A tryptophan sits midway along a beta strand of this target, a DUF4912 domain-containing protein from Bacillales. Together with nearby leucines, a tyrosine and a phenylalanine, it formed the site for a 66-residue minibinder. The structures and outcomes described here were all computed, and none was measured at the bench.

Target sequence: MKAKPKRRTSKTDVEGPNIRVAWNDTQSLTASWEIDQRHKEAIEQRFAIPVSELPFVIRLYDVTDRMIKNDGLDTYVDFDINFQAANWLLYGIESTRRYCVELGVRMVDGRYYSLKRSDQILPFAG

Starting binder: MKKLTKEERKIALKAAKMFYKEYSEALSKEPDGSPEYMQVNFMNGAQFEITLEKVGDDVVLRYREA

In the starting model, the binder's first strand paired with the target's through backbone hydrogen bonds to Ala86, Asn87, Leu89 and Tyr91, while its first helix reached Ala86, Asn87 and Tyr91. A script chose the substitutions, and each candidate was built from and compared with the parent, the best design up to that point.

## Candidate 1

With phenylalanine 19 to tryptophan, methionine 38 to serine and phenylalanine 42 to methionine, computed binding went down sharply. The larger Trp19 ring gained a firmer seat on the target's Asn87 and Leu89, but the short Ser38 lost Leu89 and only grazed Asn87. Met42 still met target Tyr91, though without an aromatic ring to set against it, and binder Met43 slipped off target Leu60. Thinner packing along the strand may have outweighed the helix's gain.

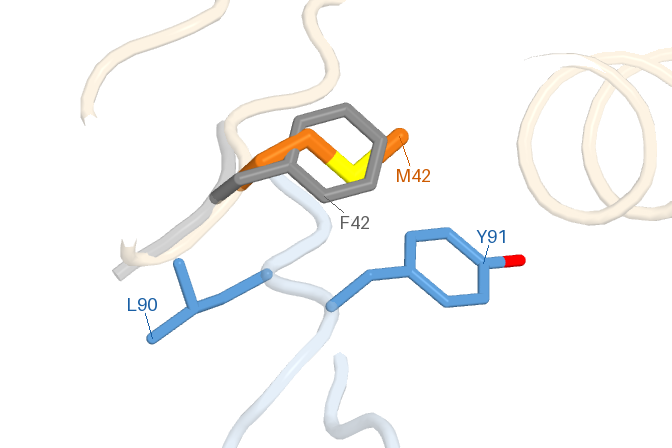
Phenylalanine 42 to methionine beside target Leu90 and Tyr91, with the old side chain gray, the new one orange and target residues blue. The close-ups each come from a single predicted structure, whose polar contacts are dashed; the text goes by what most predictions agree on, which may be fewer bonds.

## Candidate 2

Changing phenylalanine 19 to threonine and glutamine 39 to methionine was expected to reduce affinity. Thr19 gave up a faint contact with the target. Met39 preserved the strand pairing but lost target Ile81, and with no amide it could not repeat glutamine's hydrogen bonds to the backbone of target Asp80 and Asn82. That loop probably suits a polar partner.

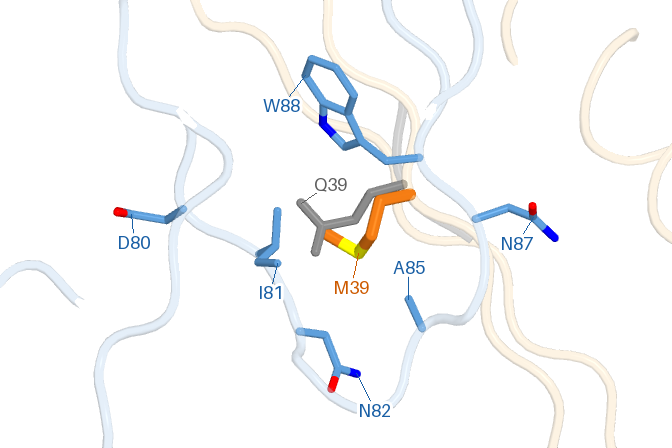
Glutamine 39 to methionine near target Asp80, Ile81, Asn82 and Trp88.

## Candidate 3

Methionine 38 to asparagine plus methionine 43 to alanine was predicted to be highly damaging. Asn38 stayed on the target's Asn87 but lost Leu89. Ala43 kept its backbone bond to target Tyr91, yet was too short for the hydrophobic patch at Leu60 and Leu90 that methionine had covered. Both changes removed nonpolar contact, a likely cause of the drop.

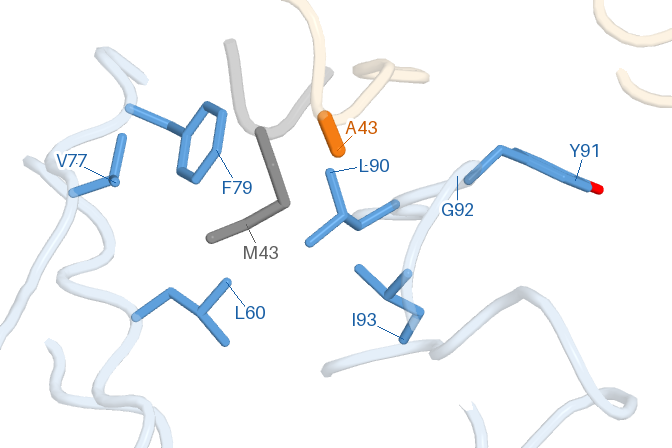
Methionine 43 to alanine among target Leu60, Leu90, Tyr91 and Gly92.

## Candidate 4

A candidate carrying glutamate 22 to isoleucine, asparagine 41 to phenylalanine and phenylalanine 42 to isoleucine badly underperformed in silico. The model could not place it reliably, so its contacts are unknown. In the parent, Glu22 had made no lasting contact, while Asn41 lay against target Phe79 and Trp88 and Phe42 against Tyr91, making the strand changes the likelier culprits.

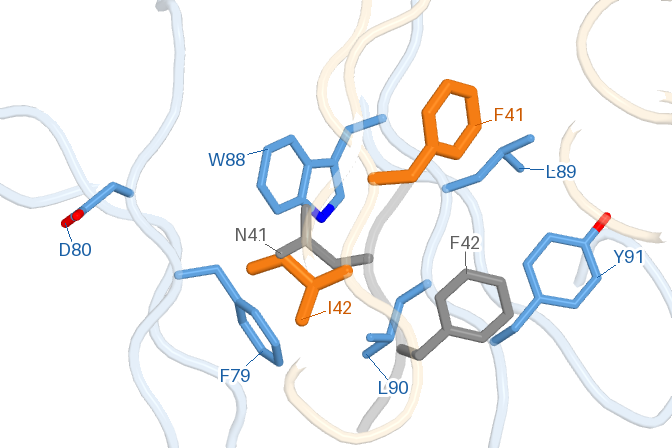
Asparagine 41 to phenylalanine and phenylalanine 42 to isoleucine, laid onto the parent's pose near target Phe79, Trp88 and Tyr91.

## Candidate 5

Computed binding went down steeply after glutamine 39 to asparagine, phenylalanine 42 to leucine and methionine 43 to leucine. Again no dependable binding arrangement emerged. Though conservative on paper, the substitutions shortened the binder's amide beside the target loop, removed its ring from target Tyr91 and put a branched side chain where methionine had reached target Leu60. Their effects could not be separated.

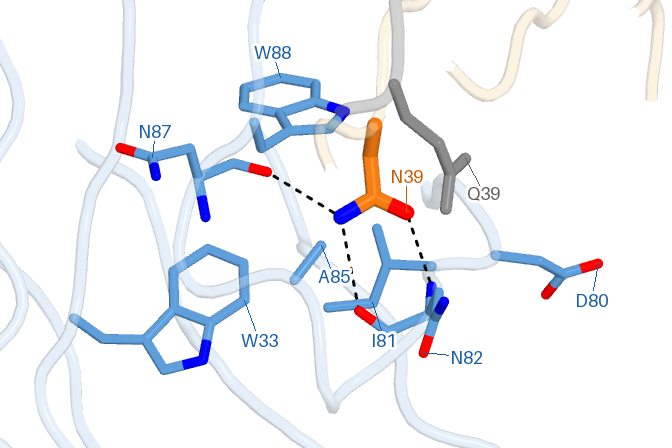
Glutamine 39 to asparagine near target Asp80, Ile81, Asn82 and Trp88.

## Candidate 6

Isoleucine 11 to lysine, tyrosine 37 to isoleucine and asparagine 41 to serine were together expected to enhance affinity. Lys11 still rested on target Tyr91, and Ile37 on Gln84 and Ala85, although the backbone bond to Ala86 disappeared. Ser41 held asparagine's contacts and added a hydrogen bond to target Trp88. That bond may have helped offset losses elsewhere, including binder Gln39's bond to target Asp80. This candidate became the parent.

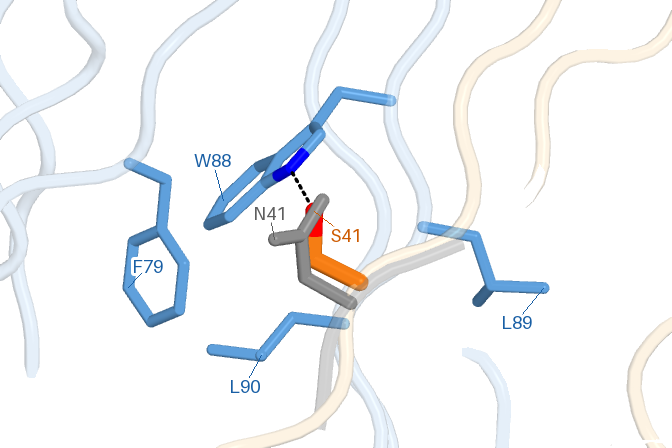
Asparagine 41 to serine beside target Phe79 and Trp88.

## Candidate 7

Lysine 11 to glutamine, valine 40 to isoleucine and phenylalanine 42 to isoleucine proved strongly damaging in the prediction. All had bordered the target's Tyr91. Gln11 gained a hydrogen bond to it and Ile42 still touched it, but Ile40 retained only target Leu89, and binder Met43 traded target Leu60 for Phe79. The new bond apparently could not repay the disturbed packing.

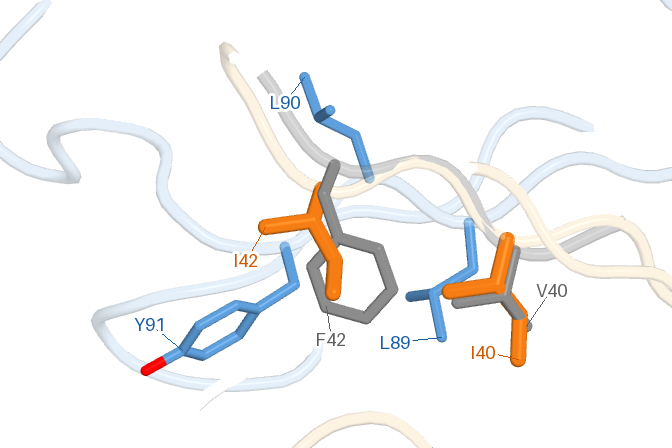
Phenylalanine 42 to isoleucine and valine 40 to isoleucine near target Leu89 and Tyr91.

## Candidate 8

The pairing of arginine 9 to tyrosine with phenylalanine 48 to methionine outperformed the parent in silico and replaced it. Neither position, one in the binder's first helix and one in its second strand, held a stable target contact before or after. The contacts did not explain the gain, though an effect on the binder's own fold is possible.

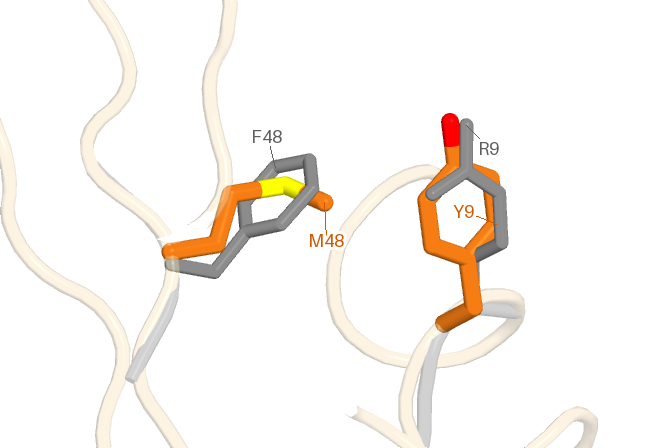
Arginine 9 to tyrosine and phenylalanine 48 to methionine, with no target residue close enough to draw.

## Candidate 9

Tyrosine 23 to methionine with methionine 43 to histidine was expected to reduce affinity greatly. In the binder's helix, Tyr23 had only brushed target Asn87, and Met23 lost even that. His43 kept the backbone bond to target Tyr91 but, like alanine earlier, left Leu60 and Leu90 uncovered. A polar, rigid ring seems a poor match for those leucines.

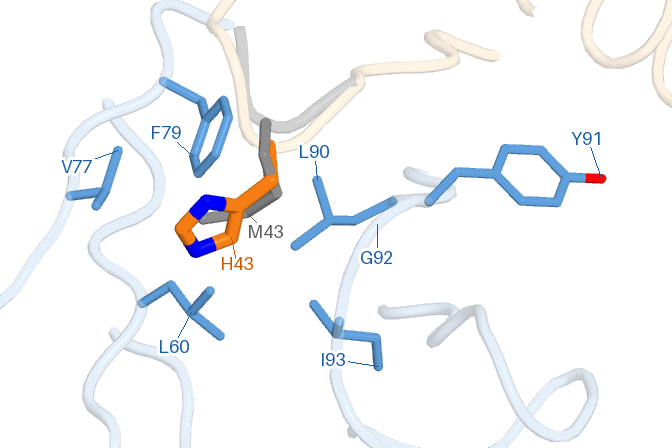
Methionine 43 to histidine among target Leu60, Leu90, Tyr91 and Gly92.

## Candidate 10

Computed binding went up with lysine 3 to proline, methionine 38 to leucine and alanine 66 to valine, and all were carried into the new parent. Pro3 and Val66, near the binder's ends, stayed clear of the target. Leu38 kept target Asn87 and added Trp88, while the neighbouring binder Ile37 gained a backbone bond to Asn87. A snugger strand is a plausible explanation, though leucine was never tested alone.

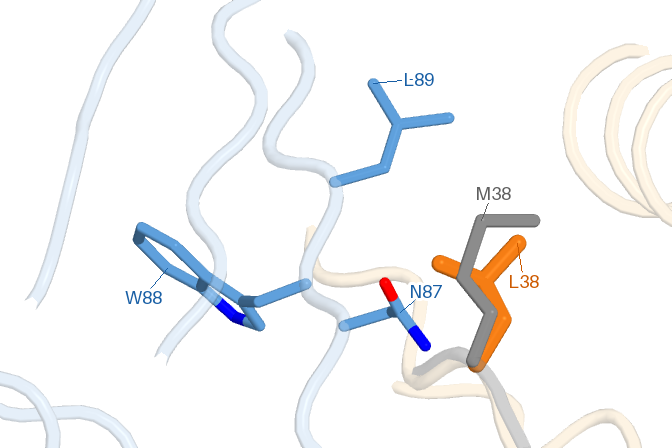
Methionine 38 to leucine beside target Asn87, Trp88 and Leu89.

## Candidate 11

Serine 41 to tyrosine and glutamine 47 to histidine underperformed in silico. Tyr41 spread onto the target's Ile81 and Leu90 and bonded to the backbone of Asp80, but sacrificed serine's hydrogen bond to Trp88. On the binder's second strand, His47 lost the bond that glutamine had been making to that same Asp80 backbone. Wider contact did not bring a better prediction.

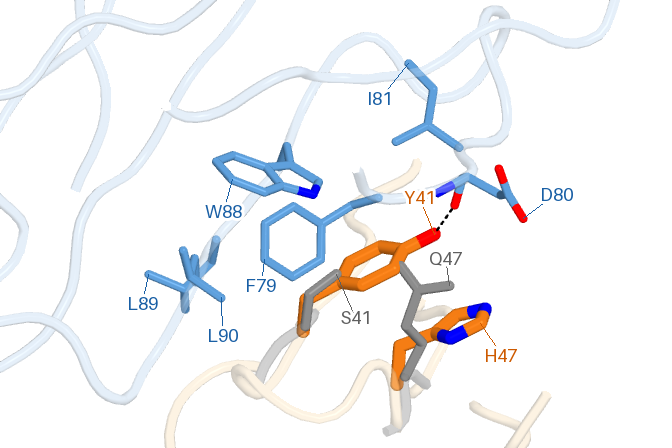
Serine 41 to tyrosine and glutamine 47 to histidine near target Phe79, Asp80, Ile81 and Trp88.

## Candidate 12

Phenylalanine 19 to methionine, combined with isoleucine 37 to valine, was predicted to be damaging. Met19 let go of a marginal contact with target Asn87. Val37, one carbon smaller than isoleucine, remained on target Ala85 but lost the backbone bond to Asn87, which suggests that this end of the strand sat less securely.

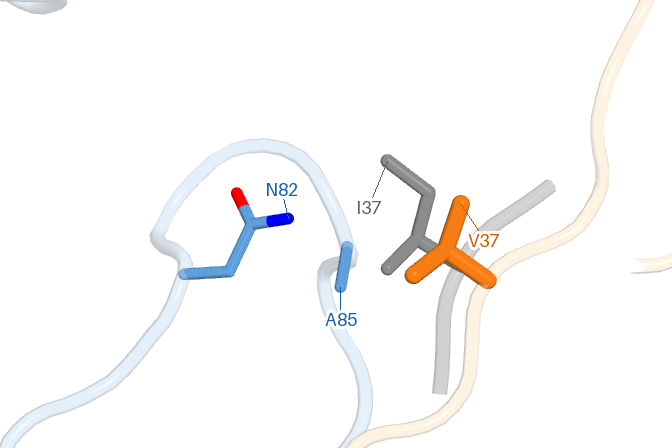
Isoleucine 37 to valine near target Asn82 and Ala85.

## Candidate 13

For lysine 11 to isoleucine and serine 41 to valine, computed binding went down. Ile11 leaned on target Tyr91 as lysine had. Val41 added contact with target Leu90 but had no hydroxyl to offer Trp88. Elsewhere, binder Tyr23 gained a bond to target Asn87, while binder Val40 lost Leu89 and Gln47 lost Asp80. The missing bond to Trp88 may have contributed.

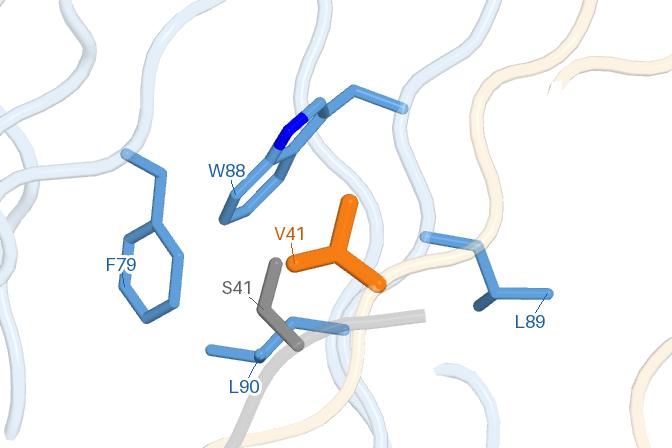
Serine 41 to valine beside target Phe79, Trp88 and Leu90.

## Candidate 14

Alanine 15 to valine and phenylalanine 42 to tyrosine were expected to reduce affinity. From the helix, Val15 pressed more fully on target Leu89 and Tyr91 than alanine had. Tyr42 stayed on Tyr91, with no new bond to the target from its hydroxyl. Binder Ile37 lost its backbone bond to target Asn87, so the added bulk may have nudged the strand.

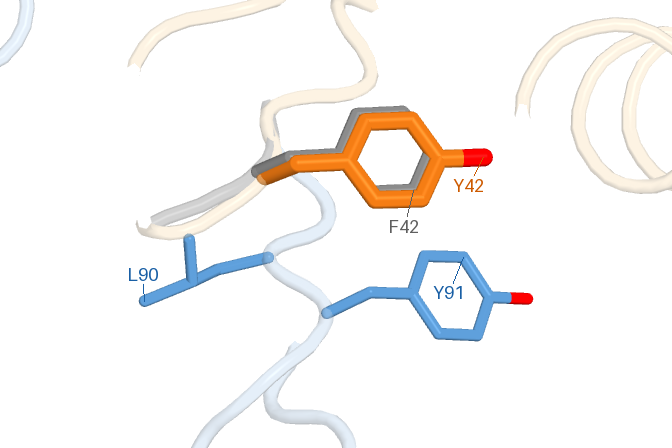
Phenylalanine 42 to tyrosine beside target Leu90 and Tyr91.

## Candidate 15

The combination of phenylalanine 19 to threonine, isoleucine 37 to tyrosine and serine 41 to leucine fell far short of the parent in silico. Its position on the target was too uncertain to read contacts from. Leucine could not have supplied serine's hydrogen bond to target Trp88, but any of the substitutions might share the blame.

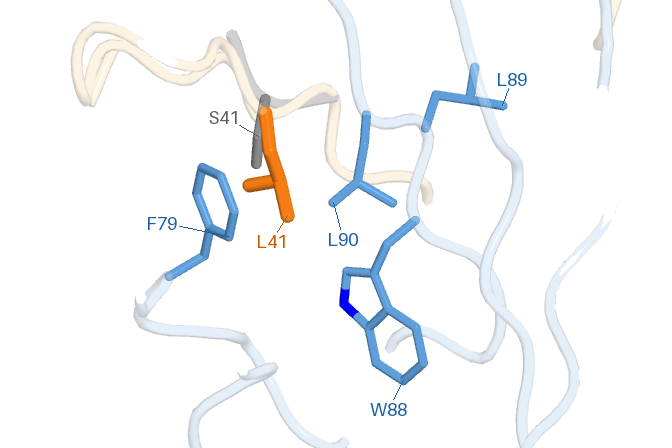
Serine 41 to leucine near target Phe79, Trp88 and Leu90.

## Candidate 16

Lysine 11 to valine, isoleucine 37 to tyrosine and glutamine 47 to leucine sent computed binding sharply down. Val11 and Tyr37 kept their respective contacts with target Tyr91 and Ala85, but the backbone bond from position 37 to Asn87 was gone. Nonpolar Leu47 could not bond to target Asp80, and binder Glu49 also released target Asn82. The second strand thus lost its polar hold on the loop, probably at a cost.

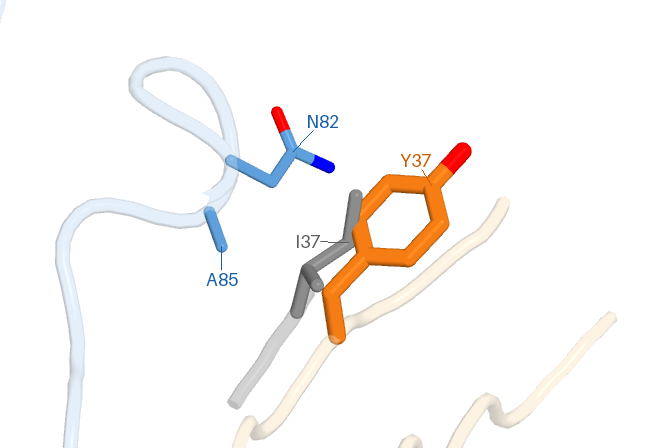
Isoleucine 37 to tyrosine near target Asn82 and Ala85.

## Candidate 17

The model predicted isoleucine 37 to threonine with glutamate 49 to aspartate to be damaging. Thr37 stayed on target Ala85 and, like valine and tyrosine, lost the backbone bond to Asn87. Asp49 kept glutamate's charge but not its hydrogen bond to target Asn82, presumably because it was too short.

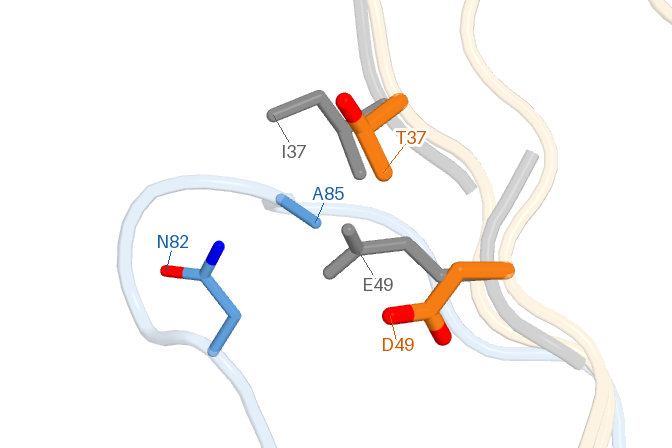
Isoleucine 37 to threonine and glutamate 49 to aspartate near target Asn82 and Ala85.

## Candidate 18

Serine 41 to leucine and glutamate 49 to leucine were expected to reduce affinity severely. Leu41 reached target Leu90 but lost the bond to Trp88, and Leu49 merely skimmed Asn82. Binder Met43 came off target Leu90, hinting at competition with Leu41, and Ile37 lost its bond to Asn87. New bonds from binder Tyr23 to target Asn87 and from Gln39 to Trp88 evidently did not compensate.

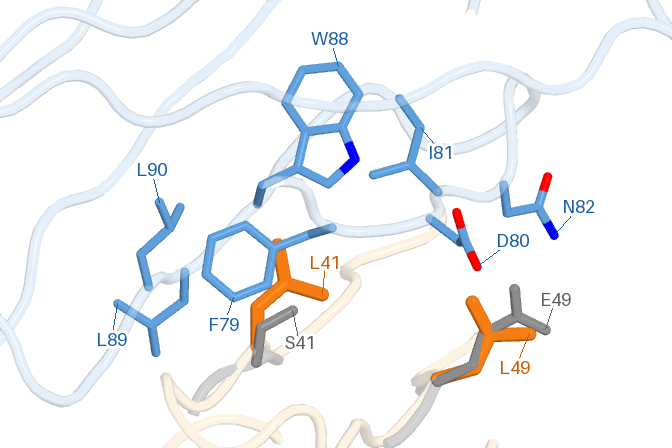
Serine 41 to leucine and glutamate 49 to leucine near target Phe79, Asn82, Trp88 and Leu90.

## What the predictions favored

The best design overall was candidate 10, which also carried the substitutions from candidates 6 and 8. It far outperformed the starting binder in silico, with a confidently modelled interface.

Final binder: MKPLTKEEYKKALKAAKMFYKEYSEALSKEPDGSPEILQVSFMNGAQMEITLEKVGDDVVLRYREV

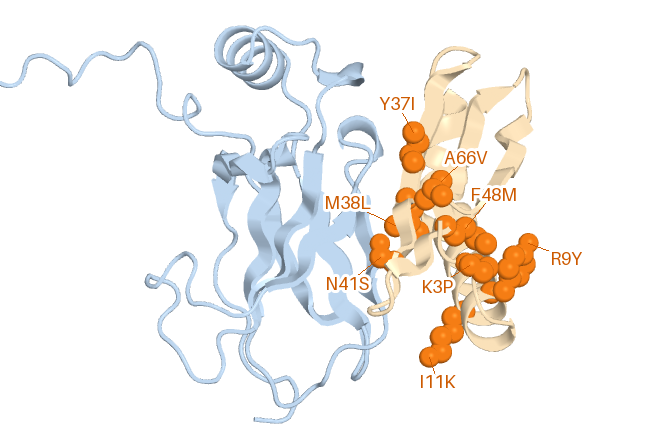
The final complex, with the target pale blue, the binder pale orange and side chains that differ from the start as orange spheres.

Because substitutions always came in groups, preferences at single positions remain inferences. The predictions favored a binder strand paired with the target's backbone at Asn87, Leu89 and Tyr91. Along it, they preferred hydrophobic Ile37 at target Ala85, Leu38 at Asn87 and Trp88, and a small, polar Ser41 bonding to Trp88. Binder Val40, Phe42 and Lys11 gathered around target Tyr91, while the long, flexible Met43 covered Leu60 and Leu90. The target's loop from Asp80 to Asn82 favored long polar side chains, supplied by binder Gln39, Gln47 and Glu49.

The changes to avoid, by the same predictions, were larger or purely hydrophobic residues at binder position 41, short polar ones at 38, any tested replacement of Phe42 or Met43, and shorter or nonpolar side chains facing the loop.